Client: The target is a DUF5655 domain-containing protein from Hyphomicrobiales: MLKPWKDIAAFYRDLVSGGTQLQGMMHLVEQIDVSRYATGIFGETSMHDLCVMQTAGAFPLGPYLRISPRFDGTVEFRYVDTHVTTRQWHRVVKDEDVFARLVGFFDQLHWFASEHSKS

The starting nanobody, numbered sequentially, is: QVQLVESGGGSAQPGGSLRLSCAVSGSTFRIIEAGWFRQAPGKQRELVARINIQYGLTNYADSVKGRFTISRDNGWNTVYLQSNSLKPEDSAVYYCNVDAVNKETFRAYDYWGQGTQVTVSS

A model of the two together, with the target as the first chain:
């Protein structure tokens, strides 16, 4: 079942309101929701992680990006693809702008690459 | 489908140890992530420890770092939480959580166990 990005934001907002330190994830989802990318990607949550994918059925086998907040304030990005395990990678990121890093990974993965327009 | 059964809870003295186990069973599945959460009365359920399968990366809440160790067997049949130097504030219901995939379906599964009580006396 697909969740709108607003519902995923509410999930993190509820955890933050209860005292869990997930403000970064809440803000990330809010940024996704208002971005031009929102209609081209799908989200799932697992534990405190956000899983972002181009294909609605990609979670949990892959391919998708898994975004994991860590207790030290860093964020781990994992490219998960259980069908082709040699393509998988991870990055631990200390940058304040997690959304910009996500968009950079979109570029590296060619997720929003231009379609050829020909007549 | 994947099923989780926690065990190893019970009572301990301050400074004592308990080893929590989470038996994972089901048909064909692949685990991506495993973790332990805990919930004390009147508090929100909190993540205590987690481990990812691909890179073996562990992550611990500050309140348990150095005292608790998450691990798993080679087949991911059991996930463990070795809980040493227990304190009264560690008293809670502990829940195993796994993010697992049935290789025959497209469904995402975030599975929870029923919980096991840990009580550390003062």
């Amino acid at each position: 079942m697909l969740k709108p990005w607003k519902d995923i934001a509410a999930f993190y907002r509820d955890l933050v309101s209860g005292g869990t330190q997930l403000q970064g994830m809440m803000h990330l989802v809010e940024q996704i929701d208002v971005s031009r990318y929102a209609t081209g990607i799908f989200g799932e949550t697992s534990m405190h992680d956000l899983c972002v994918m181009q294909t609605a059925g990609a979670f949990p086998l892959g391919p998708y990006l898994r975004i994991s907040p860590r207790f030290d304030g860093t964020v781990e990005f994992r490219y998960v693809d259980t069908h082709v395990t040699t393509r998988q990678w991870h990055r631990v990121v200390k940058d304040e702008d997690v959304f910009a890093r996500l968009v950079g990974f979109f570029d590296q993965l060619h997720w929003f690459a231009s379609e050829h327009s020909k007549s | 489908q994947v099923q989780l059964v926690e065990s190893g809870g019970g009572s301990a003295q301050p400074g004592g140890s308990l080893r929590l186990s989470c038996a994972v069973s089901g048909s064909t599945f692949r685990i991506i992530e495993a973790g332990w959460f805990r919930q004390a009365p009147g508090k929100q359920r909190e993540l205590v420890a987690r481990i990812n399968i691909q890179y073996g990366l562990t992550n611990y809440a500050d309140s348990v770092k150095g005292r608790f160790t998450i691990s798993r067997d080679n087949g991911w049949n059991t996930v463990y939480l070795q809980s040493n130097s227990l304190k009264p504030e560690d008293s809670a219901v502990y829940y195993c959580n796994v993010d697992a995939v049935n290789k025959e379906t497209f469904r995402a599964y975030d599975y929870w166990g029923q919980g096991t009580q840990v009580t550390v006396s003062s």

Consultant: All structures and binding outcomes here are computed predictions, with no measurements behind them.

Client: True or false: Val98→Thr + Tyr109→Thr makes the nanobody a weaker binder.

Consultant: False, it is predicted to bind more strongly and becomes the parent for the next candidate. Both positions lie in CDR3. Residue 98 only grazes the target's Met47 before and after, and 109 makes no lasting contact, so the contacts don't explain the gain.

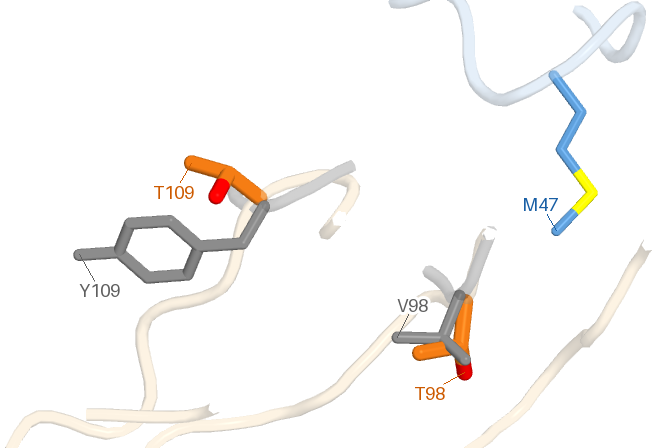
Val98→Thr and Tyr109→Thr with target Met47, showing old side chains in gray, new ones in orange and target residues in blue. Throughout, dashed lines are the polar contacts of just the one model drawn; a bond that most other predictions lack is treated as absent in the text.

Client: Is Asn52→Asp + Arg107→Asn an improvement over the parent?

Consultant: No, it's a large predicted step backward, with no reliable binding pose. In the parent, CDR2's Asn52 hydrogen-bonds to target Glu76 and rests against target Arg78, while CDR3's Arg107 has no steady contact. Aspartate would face both an acid and a base, but neither mutation can be blamed alone.

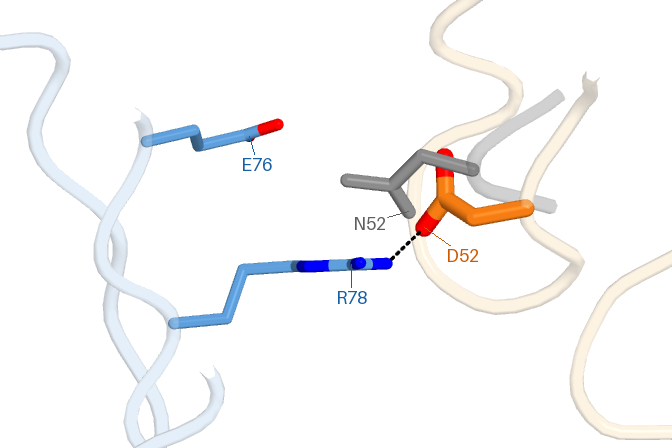
Asn52→Asp with target Glu76 and Arg78.

Client: Suppose I introduce Arg50→Asn + Asn52→Asp. What happens to binding?

Consultant: Predicted binding falls sharply, again without a dependable pose, so the parent stays. CDR2's Arg50 forms a salt bridge with target Asp49, though it also sits near the target's positive Arg66 and Arg78. This candidate gives up that bridge and alters residue 52 too, leaving the cause unclear.

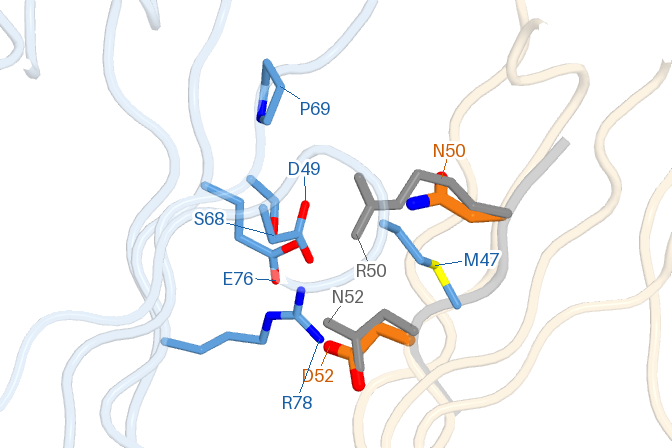
Arg50→Asn and Asn52→Asp with target Met47, Asp49, Glu76 and Arg78.

Client: True or false: Arg50→Asn + Arg107→Asn weakens binding.

Consultant: False, predicted binding is much stronger, and both mutations carry forward. Asn50 merely brushes target Met47, and 107 still has no steady contact. The bridge to Asp49 goes, as do binder Asp110's contacts with target Ser46 and Met47, while binder Glu33 now lies against Arg66. Removing positive charge near the target's Arg66 and Arg78 plausibly outweighs those losses, though the mutations aren't separated.

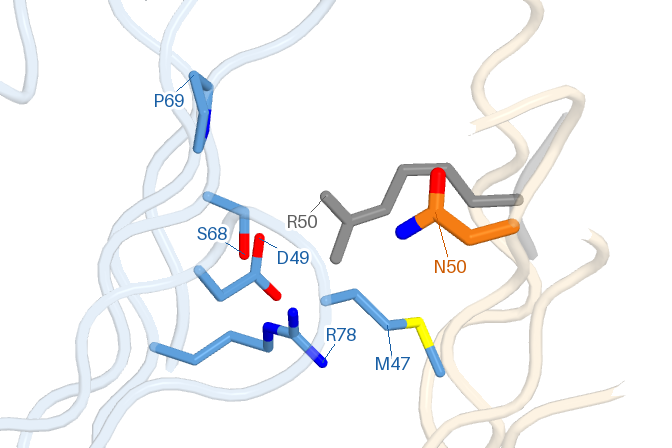
Arg50→Asn with target Met47, Asp49 and Arg78.

Client: Does Asn50→Tyr + Thr98→Lys improve on this parent?

Consultant: No, the prediction is far worse and offers no credible pose. Both parent residues lightly touch target Met47. A bulky ring may crowd that spot, or lysine may bring unwelcome charge to an arginine-rich surface.

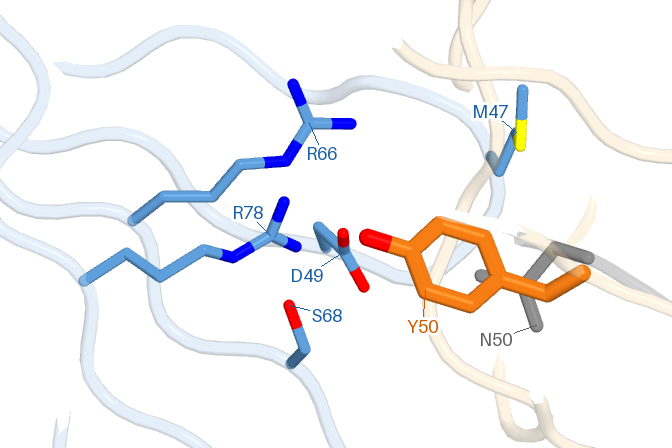
Asn50→Tyr, overlaid on the parent's pose, with target Met47, Asp49, Arg66 and Arg78.

Client: What happens if I introduce Gly35→Leu + Asn59→Met?

Consultant: Expected binding drops steeply, and no convincing pose emerges. Gly35, in CDR1, just reaches target Met47, so leucine may lack room. CDR2's Asn59 lies against target Arg70 and Phe71 and hydrogen-bonds to Phe71's backbone, a bond that methionine's side chain is ill suited to make.

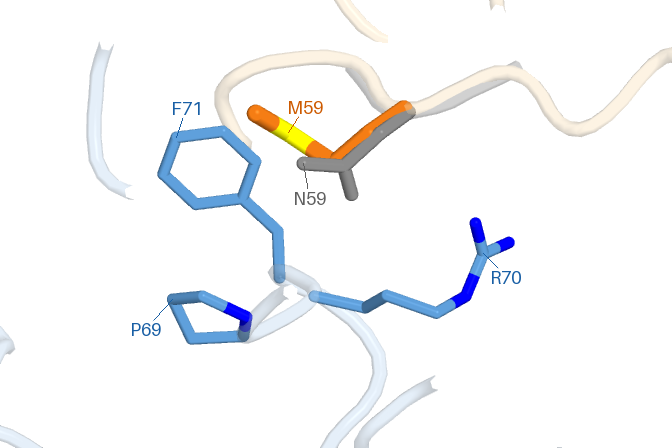
Asn59→Met, overlaid on the parent's pose, with target Pro69, Arg70 and Phe71.

Client: True or false: Asn52→Asp + Asn102→Gly gives a weaker binder.

Consultant: False, the modelled binding is stronger, making this the new parent. Asp52 trades the hydrogen bond to target Glu76 for a salt bridge with Arg78, which may offset having Glu76's like charge nearby. CDR3's residue 102 has no steady contact either way. Since Asp52 also appears in two much poorer candidates, any benefit seems to depend on the surrounding sequence.

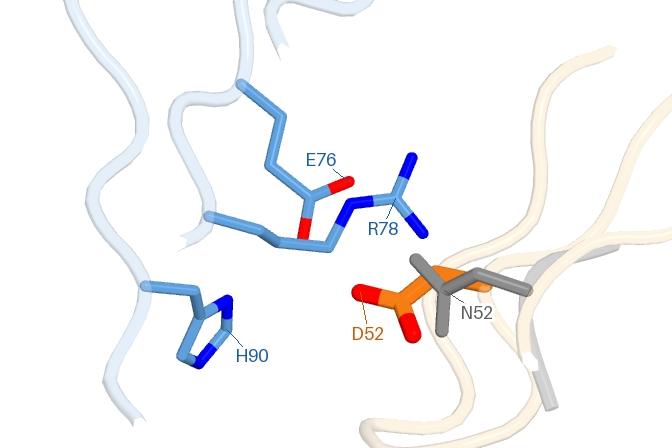
Asn52→Asp with target Glu76, Arg78 and His90.

Client: Is Asn59→Ser + Asp99→Gly better than the parent?

Consultant: No, it's a major predicted setback, with no trustworthy pose. Serine may be too short to reach the backbone of target Phe71, and glycine cannot keep the salt bridge between CDR3's Asp99 and target Arg66. Either loss could be responsible.

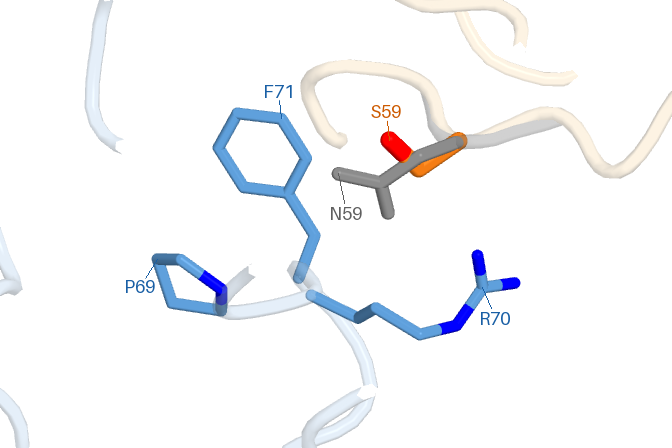
Asn59→Ser, overlaid on the parent's pose, with target Pro69, Arg70 and Phe71.

Client: Say I introduce Ala34→Gln + Asp52→Tyr. How does binding respond?

Consultant: It is predicted to decrease greatly, and the pose becomes uncertain. Tyrosine removes the charge that pairs with target Arg78. CDR1's Ala34 only skims target Met47, and the longer glutamine may not fit there.

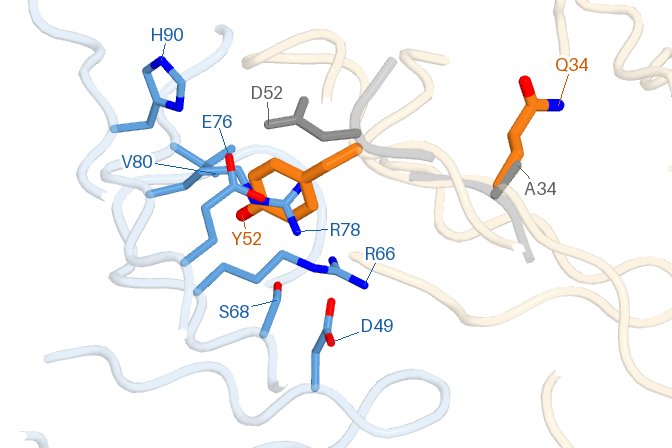
Ala34→Gln and Asp52→Tyr, overlaid on the parent's pose, with target Asp49, Arg66, Glu76 and Arg78.

Client: True or false: Phe29→Ile + Ile32→Pro, both in CDR1, weakens binding.

Consultant: True, it is predicted to be weaker, so neither is kept. Phe29 rests on target Leu61, and isoleucine touches both Pro60 and Leu61. Pro32 loses isoleucine's contact with target Val80 but gains a backbone hydrogen bond to Arg78. Binder Phe37 and Asp99 gain contacts too, so the decline isn't readily explained, though the lost hydrophobic packing on Val80 may contribute.

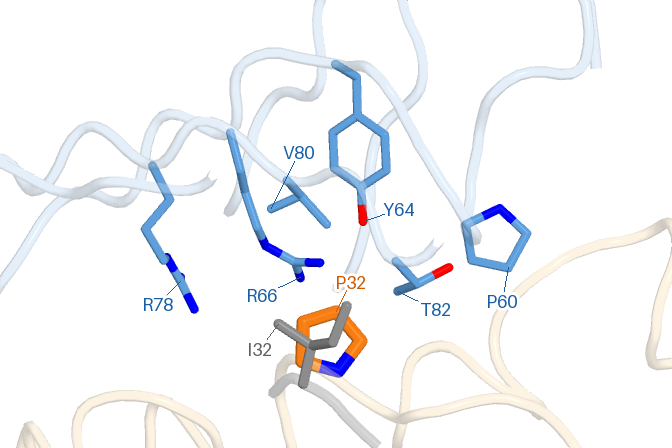
Ile32→Pro with target Arg78, Val80 and Thr82.

Client: Is Asp52→Tyr + Leu57→Ser an improvement?

Consultant: No, its computed binding is far poorer. Tyr52 hydrogen-bonds to target Ser68 and lies against Arg78, but the salt bridge is gone. CDR2's Leu57 packs against target Arg70 and Glu76, which serine hardly reaches, and binder Tyr55 loses its packing on target Trp89. New polar contacts from binder Glu33 and Asp99 apparently don't compensate.

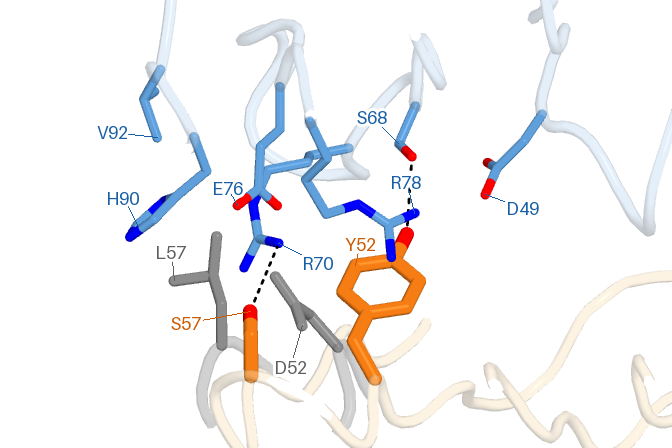
Asp52→Tyr and Leu57→Ser with target Ser68, Arg70, Glu76 and Arg78.

Client: What if I introduce Asn59→Ser + Ala108→Leu?

Consultant: Predicted binding decreases sharply, with no settled pose. CDR3's Ala108 has no steady contact in the parent, so suspicion falls on Asn59's hold on target Arg70 and Phe71. Both candidates with Ser59 fare badly, although each carries another mutation.

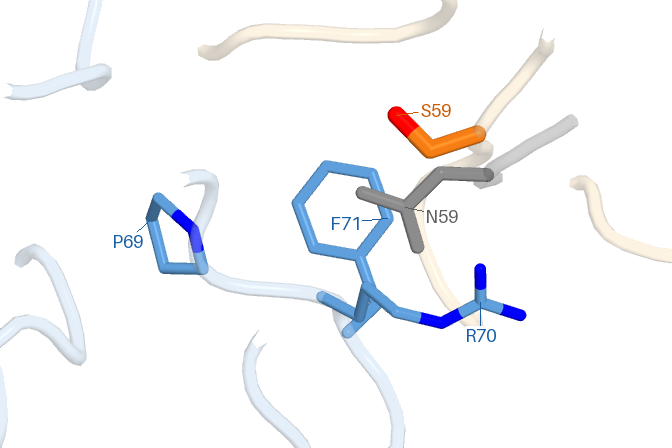
Asn59→Ser with target Pro69, Arg70 and Phe71.

Client: True or false: Asn59→Asp + Thr109→Ile makes a weaker binder.

Consultant: True, much weaker in the prediction. Yet Asp59 keeps the packing on target Arg70 and Phe71 and the backbone hydrogen bond, and Ile109 adds contact with target Ser46. Binder Asp99 and Val101 also gain contacts, while Leu57 loses target Glu76. That hardly explains so large a drop. If position 59 is responsible, the neutral amide may matter as well as its shape.

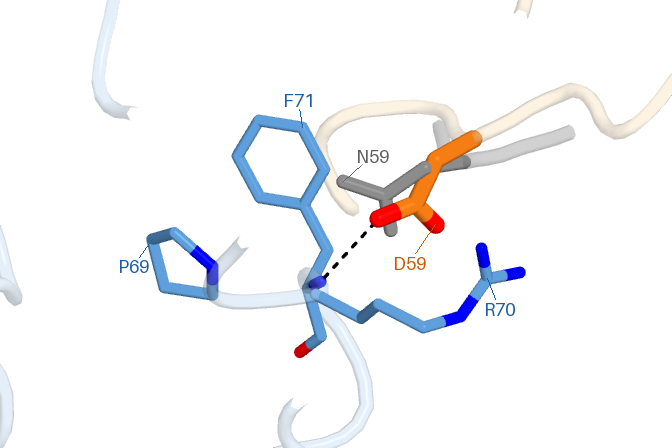
Asn59→Asp with target Pro69, Arg70 and Phe71.

Client: Does Gln54→Glu + Asp99→Leu beat the parent?

Consultant: No, it's predicted to be a long step back, without a reliable pose. CDR2's Gln54 hydrogen-bonds to target Gln88, and glutamate makes that partner charged. Leu99 cannot form a salt bridge with target Arg66. Both candidates lacking Asp99 do poorly, suggesting that the acid matters, though neither isolates it.

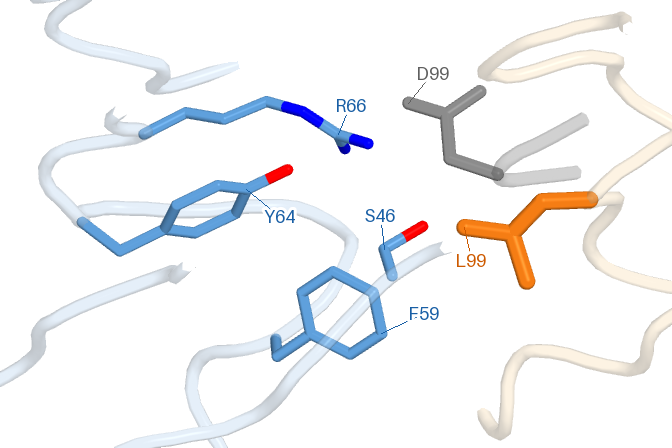
Asp99→Leu with target Ser46, Phe59, Tyr64 and Arg66.

Client: Suppose I introduce Arg30→Gly + Asn97→Ala. What happens?

Consultant: Predicted binding increases, and this becomes the parent. CDR1's residue 30 has no steady contact either way. CDR3's Ala97 packs against target Met47 as asparagine does, and its methyl group may suit that nonpolar neighbor better. Elsewhere, binder Ile32's backbone bonds to target Arg78, Phe37 meets His48, and Asp110 bonds to Ser46. The credit can't be divided between the mutations.

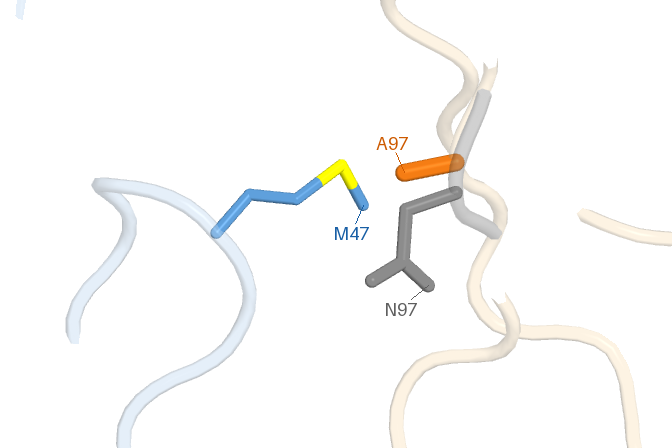
Asn97→Ala with target Met47.

Client: True or false: Tyr55→Lys + Thr58→Ser, both in CDR2, weakens binding.

Consultant: True, predicted binding is far weaker, and the parent stands. Tyr55 lies against target Arg78, Trp89 and His90 and hydrogen-bonds to Trp89's backbone, whereas lysine keeps only His90. Binder Ile32 and Leu57 lose contacts too. Ser58 preserves the backbone bond to target Arg70, so swapping the ring for a positive charge near Arg78 is the likelier cause.

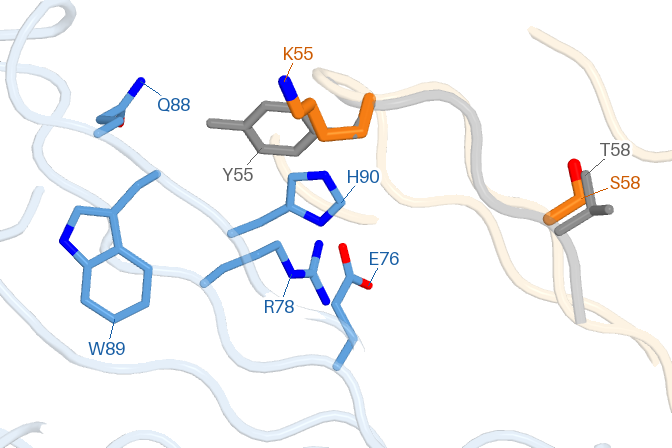
Tyr55→Lys and Thr58→Ser with target Arg78, Trp89 and His90.

Client: Which design is best overall?

Consultant: The current parent, which has a confidently modelled interface and is predicted to bind far better than the start. It carries Arg30→Gly + Arg50→Asn + Asn52→Asp + Asn97→Ala + Val98→Thr + Asn102→Gly + Arg107→Asn + Tyr109→Thr.

Its sequence is: QVQLVESGGGSAQPGGSLRLSCAVSGSTFGIIEAGWFRQAPGKQRELVANIDIQYGLTNYADSVKGRFTISRDNGWNTVYLQSNSLKPEDSAVYYCATDAVGKETFNATDYWGQGTQVTVSS

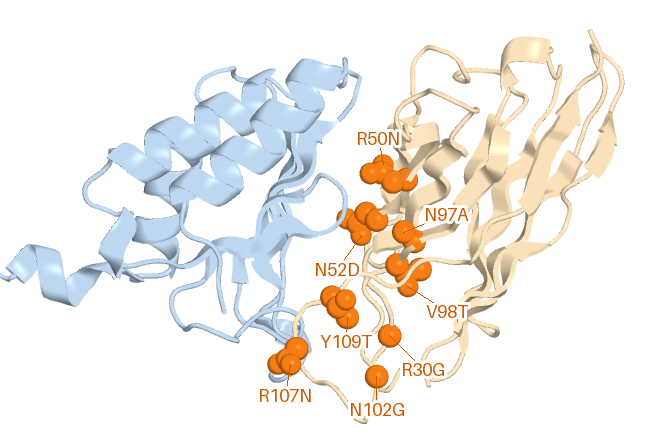
The final complex, with the target pale blue, the binder pale orange and side chains that differ from the start as orange spheres.

Client: What does this target want from a binder?

Consultant: The predictions favor acids facing its arginines: binder Asp99 for Arg66, and Glu33 and, in this sequence context, Asp52 for Arg78. They favor an aromatic Tyr55 against target Trp89 and His90, Leu57 beside Glu76, and a neutral Asn59 at Phe71's backbone. Nonpolar binder residues cover the hydrophobic patches: Phe29 and Val101 at Leu61, Ile32 at Val80, Leu47 at Phe71, and Phe37 and Ala97 at Met47.

They disfavor bulky replacements at binder positions 34, 35, 50 and 98 around Met47, tyrosine at 52, and positive charge near the target's arginines, even where it buys a salt bridge. Every candidate pairs two mutations, so these preferences for individual positions remain inferences.